# Reading a minibinder interface, mutation by mutation

The surface that the binder covered was built mainly from two helical stretches of the target, 2-amino-4-hydroxy-6-hydroxymethyldihydropteridine diphosphokinase from the Terrabacteria group. It offered a nonpolar patch flanked by charged side chains, with loop and strand residues at its edge.

Target sequence: MPRVYLSLGSNIGDRKAYLRAAIKILEAHGGIDLIKISSVYETEPEGYVNQRKFYNIVTEIEANLSPAELLGVCHFIEDILGRKRQVKWGPRVIDVDILLYGEEEVREPGIIIPHPEVLKRAFILVPLLEISPEKRTPSGVPIREFLDESLSQRAIRIGNLKD

Starting sequence of the 65-residue minibinder: VNFDSDDDDADDLMIMRNLKGKLGVSAARKFFKKRSKKISKSKLPKSKKKRLIKYLKKTFLKALQ

Folding the sequences together gives this model.
Amino acid sequence: MPRVYLSLGSNIGDRKAYLRAAIKILEAHGGIDLIKISSVYETEPEGYVNQRKFYNIVTEIEANLSPAELLGVCHFIEDILGRKRQVKWGPRVIDVDILLYGEEEVREPGIIIPHPEVLKRAFILVPLLEISPEKRTPSGVPIREFLDESLSQRAIRIGNLKD
Amino acid sequence: VNFDSDDDDADDLMIMRNLKGKLGVSAARKFFKKRSKKISKSKLPKSKKKRLIKYLKKTFLKALQ
Repeated sequence: MPRVYLSLGSNIGDRKAYLRAAIKILEAHGGIDLIKISSVYETEPEGYVNQRKFYNIVTEIEANLSPAELLGVCHFIEDILGRKRQVKWGPRVIDVDILLYGEEEVREPGIIIPHPEVLKRAFILVPLLEISPEKRTPSGVPIREFLDESLSQRAIRIGNLKD
Repeated sequence: VNFDSDDDDADDLMIMRNLKGKLGVSAARKFFKKRSKKISKSKLPKSKKKRLIKYLKKTFLKALQ
């Protein structure tokens, strides 16, 4: 069973409650075993968009699902939780992204693994390296090499999801 | 799966209500059954498992209202 890493983020409503709900939906899936959940990190939204700060986590799972099947689960979670106001183009209350899927590289329409941002963003690197500090890319490069002090300061730990 | 008082009940209720509203009662029931199965397979004491499943069933019935 491949070891998979997912990024979850929320910046609307009760952000921790949406993250907890997403984890519960994942955990309820028969093909998924939850291995680790990072601390919750607070981060700034990207760009000049006037948005609330994000709460972000990374989770490590084992998945008996293909990459496409797992993407379907991610979309299902976003759909079920995501649009309480029925605004089709409105912001989602939760984002669920596949970061890494075992040692696989996938480049298909709708699926890019490793996630294009996995080595670039504090909201991914900080929680990922908290739960898997020795993690490497499929090509063998240690992921910790991409986290410097400047990026580390952009993600502020605010506690555990289940406190 | 950890039982935590009011937060767990509220989270499960929100999920089941959203499932019922968007996909119908059978989707909410399926989630309830999947959650119950995960609790049953956990390493928790048998009496705690029974209590958690009982509370989860009450939450499911509340979501149907």

All structures and outcomes here were computed, and experiments might show something different.

In the starting model, the binder's first helix laid Ile15, Leu19 and Leu23 on the nonpolar patch and brought aspartates toward target Arg20 and Lys24. Its second helix covered the area around target Ala28. Each candidate was made by mutating the best design so far and was judged against it.

## Val1→Arg and Asn2→Tyr

In terms of predicted binding, Val1→Arg with Asn2→Tyr left the binder about on par with the starting design. Both positions lay in the binder's N-terminal loop. Valine had grazed target Glu27, and arginine found no lasting partner despite its complementary charge. Tyrosine only brushed target Lys162, as asparagine had. Neither mutation was kept.

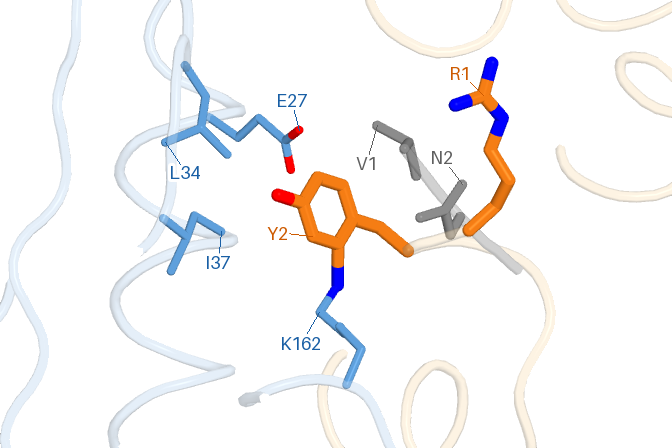
Val1→Arg and Asn2→Tyr near target Glu27, Leu34, Ile37 and Lys162, with old side chains in gray, new ones in orange and target residues in blue. In every panel, a dashed line is a polar contact in that particular model; a bond that most other predictions lack is treated as absent in the text.

## Asp11→Asn

Once Asp11→Asn was introduced, binding was expected to decrease. From the first helix, the aspartate had rested against target Arg20 and Lys24 and formed salt bridges with both. With asparagine, the binder could not be placed reliably. Because the amide preserved the size but removed the charge, those salt bridges probably mattered. Aspartate stayed.

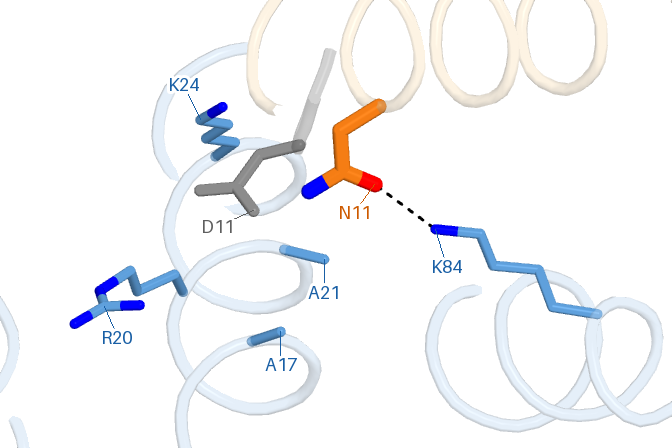
Asp11→Asn with target Ala17, Arg20, Ala21, Lys24 and Lys84.

## Arg35→Glu

Under Arg35→Glu, interaction with the target was predicted to be disfavoured. This second-helix arginine had leaned on target Ala28, close to the like charge of target Lys24. Reversing its charge might have relieved repulsion, yet no dependable complex emerged. One possible reason was that glutamate met a like charge of its own in nearby target Glu27. The mutation was dropped.

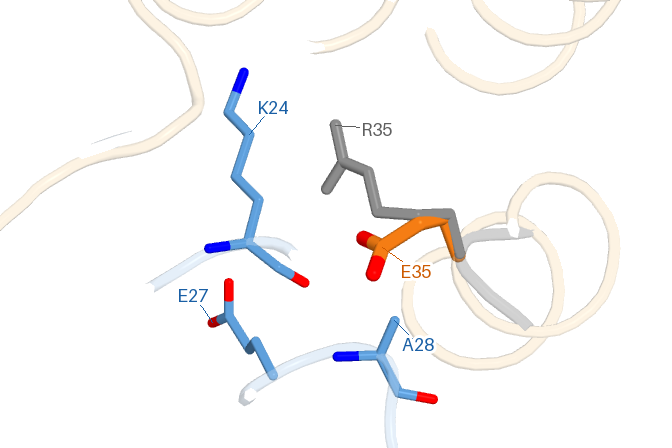
Arg35→Glu overlaid on the earlier pose, beside target Lys24, Glu27 and Ala28.

## Asp8→Leu

The next candidate carried Asp8→Leu, which hurt predicted binding. In the first helix, aspartate had held target Lys24 through a salt bridge and a backbone hydrogen bond. The leucine variant had no trustworthy placement, plausibly because a hydrocarbon side chain could not pair with the lysine's charge. Aspartate was retained.

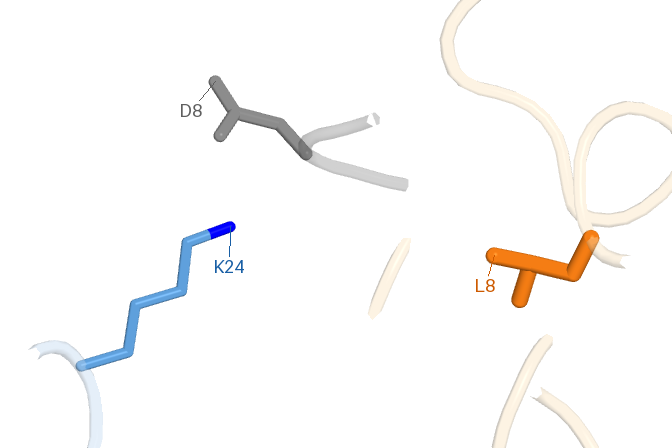
Asp8→Leu overlaid on the earlier pose, beside target Lys24.

## Ile15→Leu and Asn18→Leu

When it came to Ile15→Leu with Asn18→Leu, modelled binding got worse. On the first helix, isoleucine had nestled against target Ala21, Lys24 and Ile25, while asparagine had skimmed target Ile80 and Leu81. The candidate's position on the target was uncertain. Either the shifted branching at position 15 or the lost amide at position 18 could have been responsible, and both mutations were discarded.

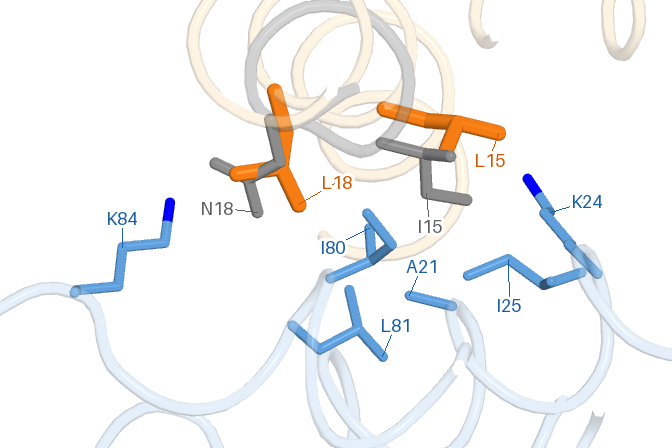
Ile15→Leu and Asn18→Leu overlaid on the earlier pose, with target Ala21, Lys24, Ile25, Ile80 and Leu81.

## Arg35→Met

Put to the test, Arg35→Met came out behind the starting design in predicted binding. Methionine offered a long, neutral chain where arginine had met target Ala28 and approached target Lys24, but no convincing bound arrangement resulted. Since acidic and neutral replacements had both lost, arginine seemed to contribute something through its charge or reach, and it remained.

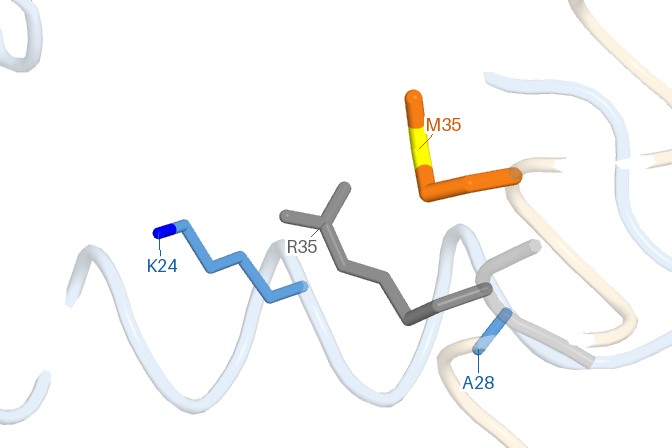
Arg35→Met overlaid on the earlier pose, beside target Lys24 and Ala28.

## Ile15→Phe

For binding the target, Ile15→Phe was predicted to make the binder inferior to the starting design. Isoleucine's fit against target Ala21, Lys24 and Ile25 gave way to an unresolved binding mode. A rigid aromatic ring was probably too bulky for this meeting of helices, so nonpolar character alone appeared insufficient. Isoleucine stayed.

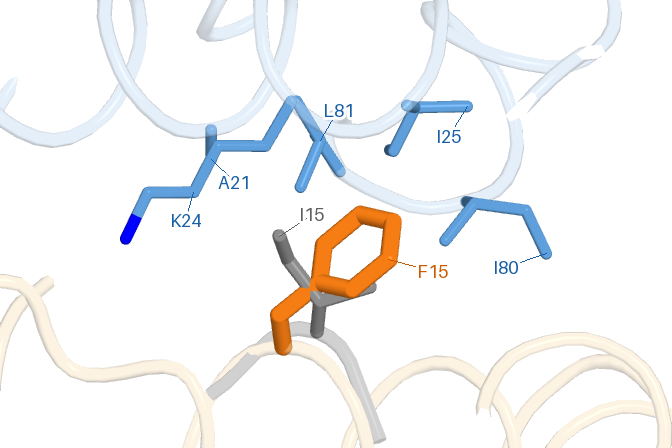
Ile15→Phe overlaid on the earlier pose, among target Ala21, Lys24, Ile25, Ile80 and Leu81.

## Asn18→Asp

With Asn18→Asp in place, binding was expected to fall. Asparagine had made only glancing contact with target Ile80 and Leu81, yet the aspartate variant could not be positioned with confidence. A charge beside these nonpolar residues may have been costly, since a carboxylate gives up its water reluctantly. The mutation was set aside.

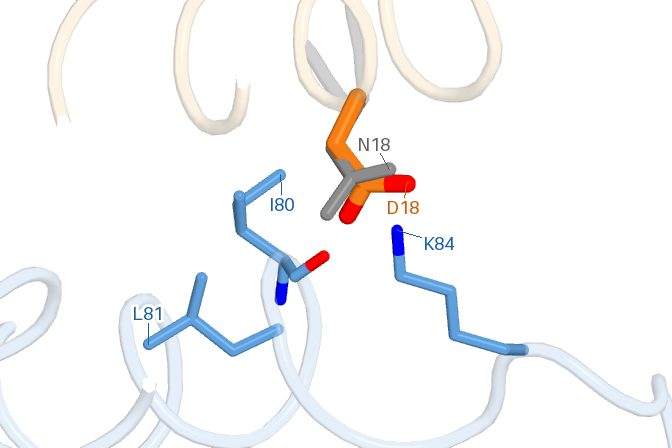
Asn18→Asp overlaid on the earlier pose, near target Ile80, Leu81 and Lys84.

## Asp12→Asn

Under Asp12→Asn, the modelled interaction was favoured. This first-helix aspartate had formed a salt bridge with target Lys24, which asparagine hardly reached. Binder Asp8 also lost its backbone hydrogen bond to that lysine. In exchange, binder Phe31 and Arg35 settled against it, and Arg35 gained a salt bridge to target Glu27. Removing an acid from a cluster of acids may have let the second helix sit better. This candidate became the best design so far.

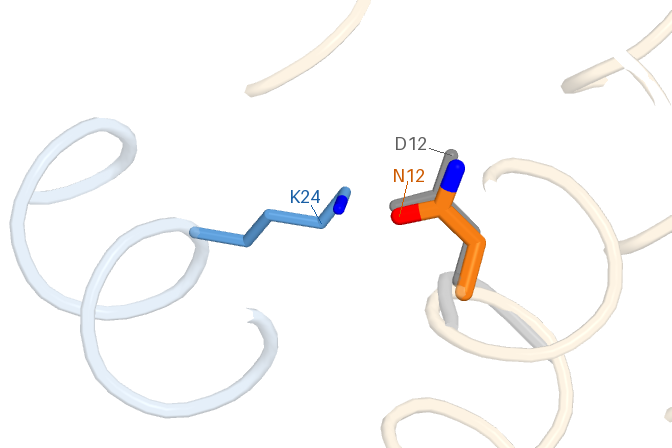
Asp12→Asn beside target Lys24.

## Phe31→Tyr and Lys34→Gly

Next came Phe31→Tyr with Lys34→Gly, and the pair helped predicted binding greatly. In the second helix, phenylalanine had been lying against target Lys24 and Ala28, and tyrosine covered these plus target Ile25. Glycine retained only a trace of lysine's contact with target Ala28.

Elsewhere, binder Met14 reached target Leu81, and binder Lys38 gained a hydrogen bond to the backbone of target His29. Binder Arg35 met target Ala28 and eased away from the charge of target Lys24. The helices may have seated more snugly, although neither mutation could be credited alone. Both were carried forward.

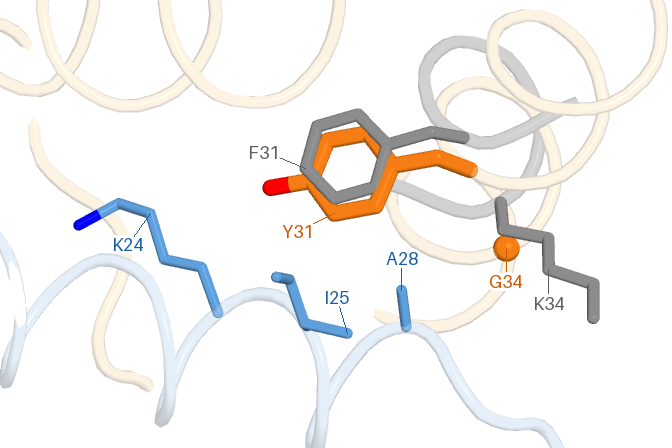
Phe31→Tyr and Lys34→Gly with target Lys24, Ile25 and Ala28.

## Asp7→Asn

As for Asp7→Asn, computed binding got better. In the best design so far, this first-helix aspartate had no persistent contact, whereas asparagine lay against target Arg20. Charge pairing could not explain the gain, but a neutral amide may have reduced repulsion within the binder's own run of aspartates. The mutation was kept.

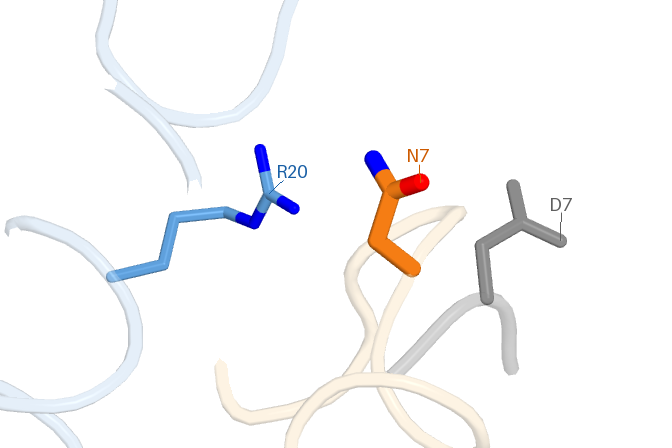
Asp7→Asn beside target Arg20, with the old binder laid onto the new pose.

## Asn12→Glu

When tested, Asn12→Glu finished behind the best design so far in predicted binding. The longer glutamate pressed against target Lys24, which asparagine had only grazed, so closer contact did not mean a better design. Both aspartate and glutamate had now fared worse than asparagine here, suggesting that negative charge suited this position poorly. Asparagine stayed.

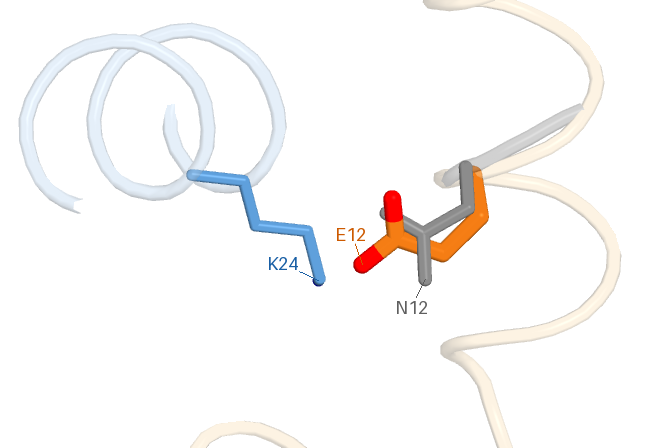
Asn12→Glu beside target Lys24.

## Asn2→Gln

In modelled binding, Asn2→Gln left the binder roughly on par with the best design so far. A faint contact with target Lys162 became a backbone hydrogen bond. Near the ends of both chains, such a bond may have offered little over bonding to water. The mutation was not adopted.

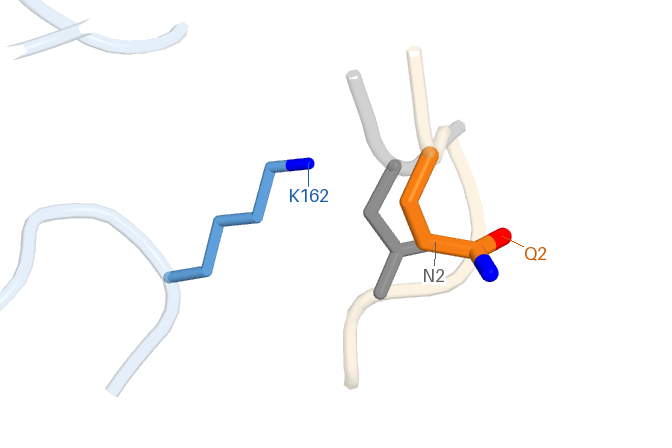
Asn2→Gln beside target Lys162.

## Ile15→Val

Once Ile15→Val was made, binding was expected to weaken. Valine, a carbon smaller, still met target Ala21 and Ile25 but no longer reached target Lys24. Binder Asn12 moved against that lysine, and binder Arg35 came near its like charge again. Binder Met14 lost target Leu81, while binder Asn18 lost a hydrogen bond it had been making to the backbone of target Ile80. With both larger and smaller side chains losing, isoleucine appeared to fill the space best, and it was retained.

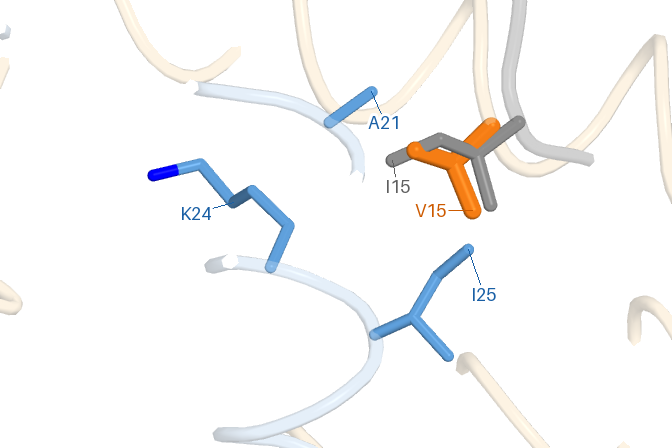
Ile15→Val with target Ala21, Lys24 and Ile25.

## Asp4→Tyr

Under Asp4→Tyr, interaction with the target was predicted to be favoured. Aspartate had lacked a stable partner in the N-terminal loop, and tyrosine merely brushed target Lys162. However, neighbouring binder Phe3 gained contact with target Arg20 and a backbone hydrogen bond to target Glu27, while binder Arg35 slipped off target Ala28. The benefit was probably indirect, arising from a repositioned loop. The mutation was carried forward.

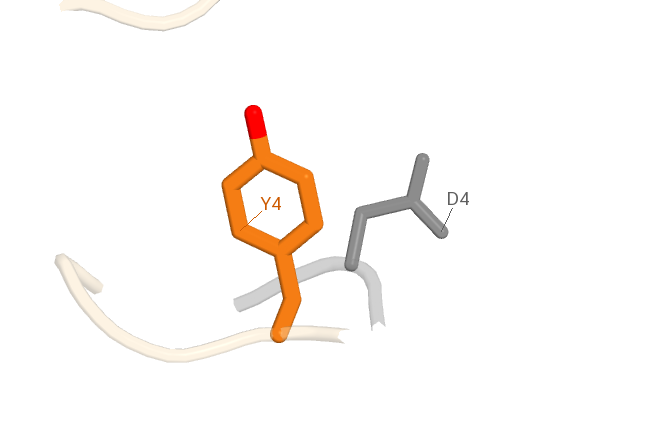
Asp4→Tyr, with no target residue close enough to be drawn.

## Leu19→Tyr

Another candidate carried Leu19→Tyr, which hurt predicted binding severely. From the first helix, leucine had covered target Phe76 and Ile80, and with tyrosine no reliable complex was obtained. That nonpolar surface may have had neither room for the ring nor a partner for its hydroxyl. Leucine stayed.

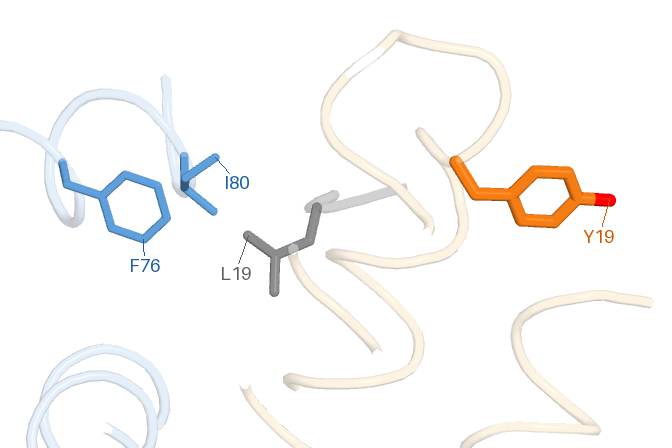
Leu19→Tyr overlaid on the earlier pose, beside target Phe76 and Ile80.

## Gly34→Tyr

When it came to Gly34→Tyr, computed binding got worse. Tyrosine rested on target Ala28, which glycine had scarcely touched, and binder Asn7 gained a hydrogen bond to target Arg20. However, binder Tyr31 lost its contact with target Lys24. Bulk here may have propped up the second helix, a reading consistent with the earlier gain from the pair that removed lysine. Glycine was retained.

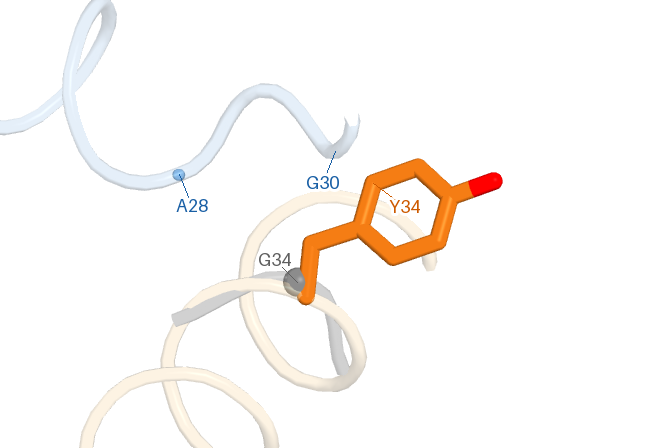
Gly34→Tyr beside target Ala28 and Gly30.

## The final design and what the target wanted

The best design overall combined Asp4→Tyr, Asp7→Asn, Asp12→Asn, Phe31→Tyr and Lys34→Gly. Its predicted binding was far better than that of the starting design, and its interface was modelled with confidence.

Final sequence: VNFYSDNDDADNLMIMRNLKGKLGVSAARKYFKGRSKKISKSKLPKSKKKRLIKYLKKTFLKALQ

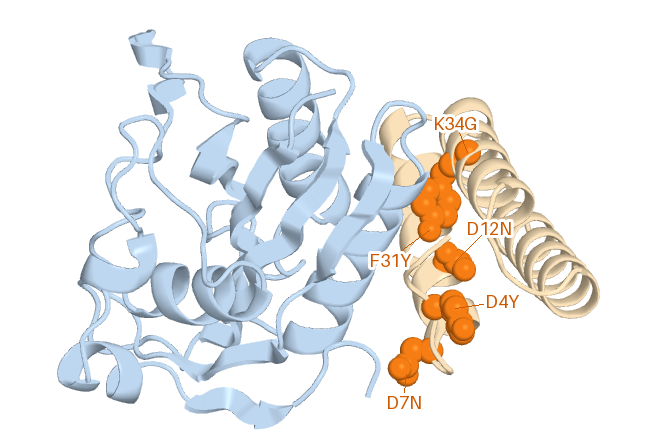
The final complex, with the target in pale blue, the binder in pale orange and side chains that differ from the start as orange spheres.

The predictions favoured closely fitted aliphatic side chains on the binder's first helix: isoleucine at position 15 against target Ala21, Lys24 and Ile25, and leucine at 19 against target Phe76 and Ile80. Binder Met14 and Leu23 extended this surface but were never varied. Acids were favoured at binder positions 8 and 11, where both paired with target Lys24 and the latter also with target Arg20. Neutral asparagine was preferred at 7, 12 and 18.

On the second helix, the predictions favoured Tyr31 together with Gly34 over target Ala28, and Arg35 paired with target Glu27. Binder Lys38, also never varied, bonded to the target backbone and formed a salt bridge with target Asp33. In the binder's loop, tyrosine was preferred at position 4, beside a Phe3 that lay broadly against the target, while mutations at 1 and 2 made little difference.

The choices to avoid in the binder, by these predictions, were aromatic rings at 15, 19 and 34, a smaller side chain at 15, acids at 7, 12 and 18, and loss of the original charge at 8, 11 or 35.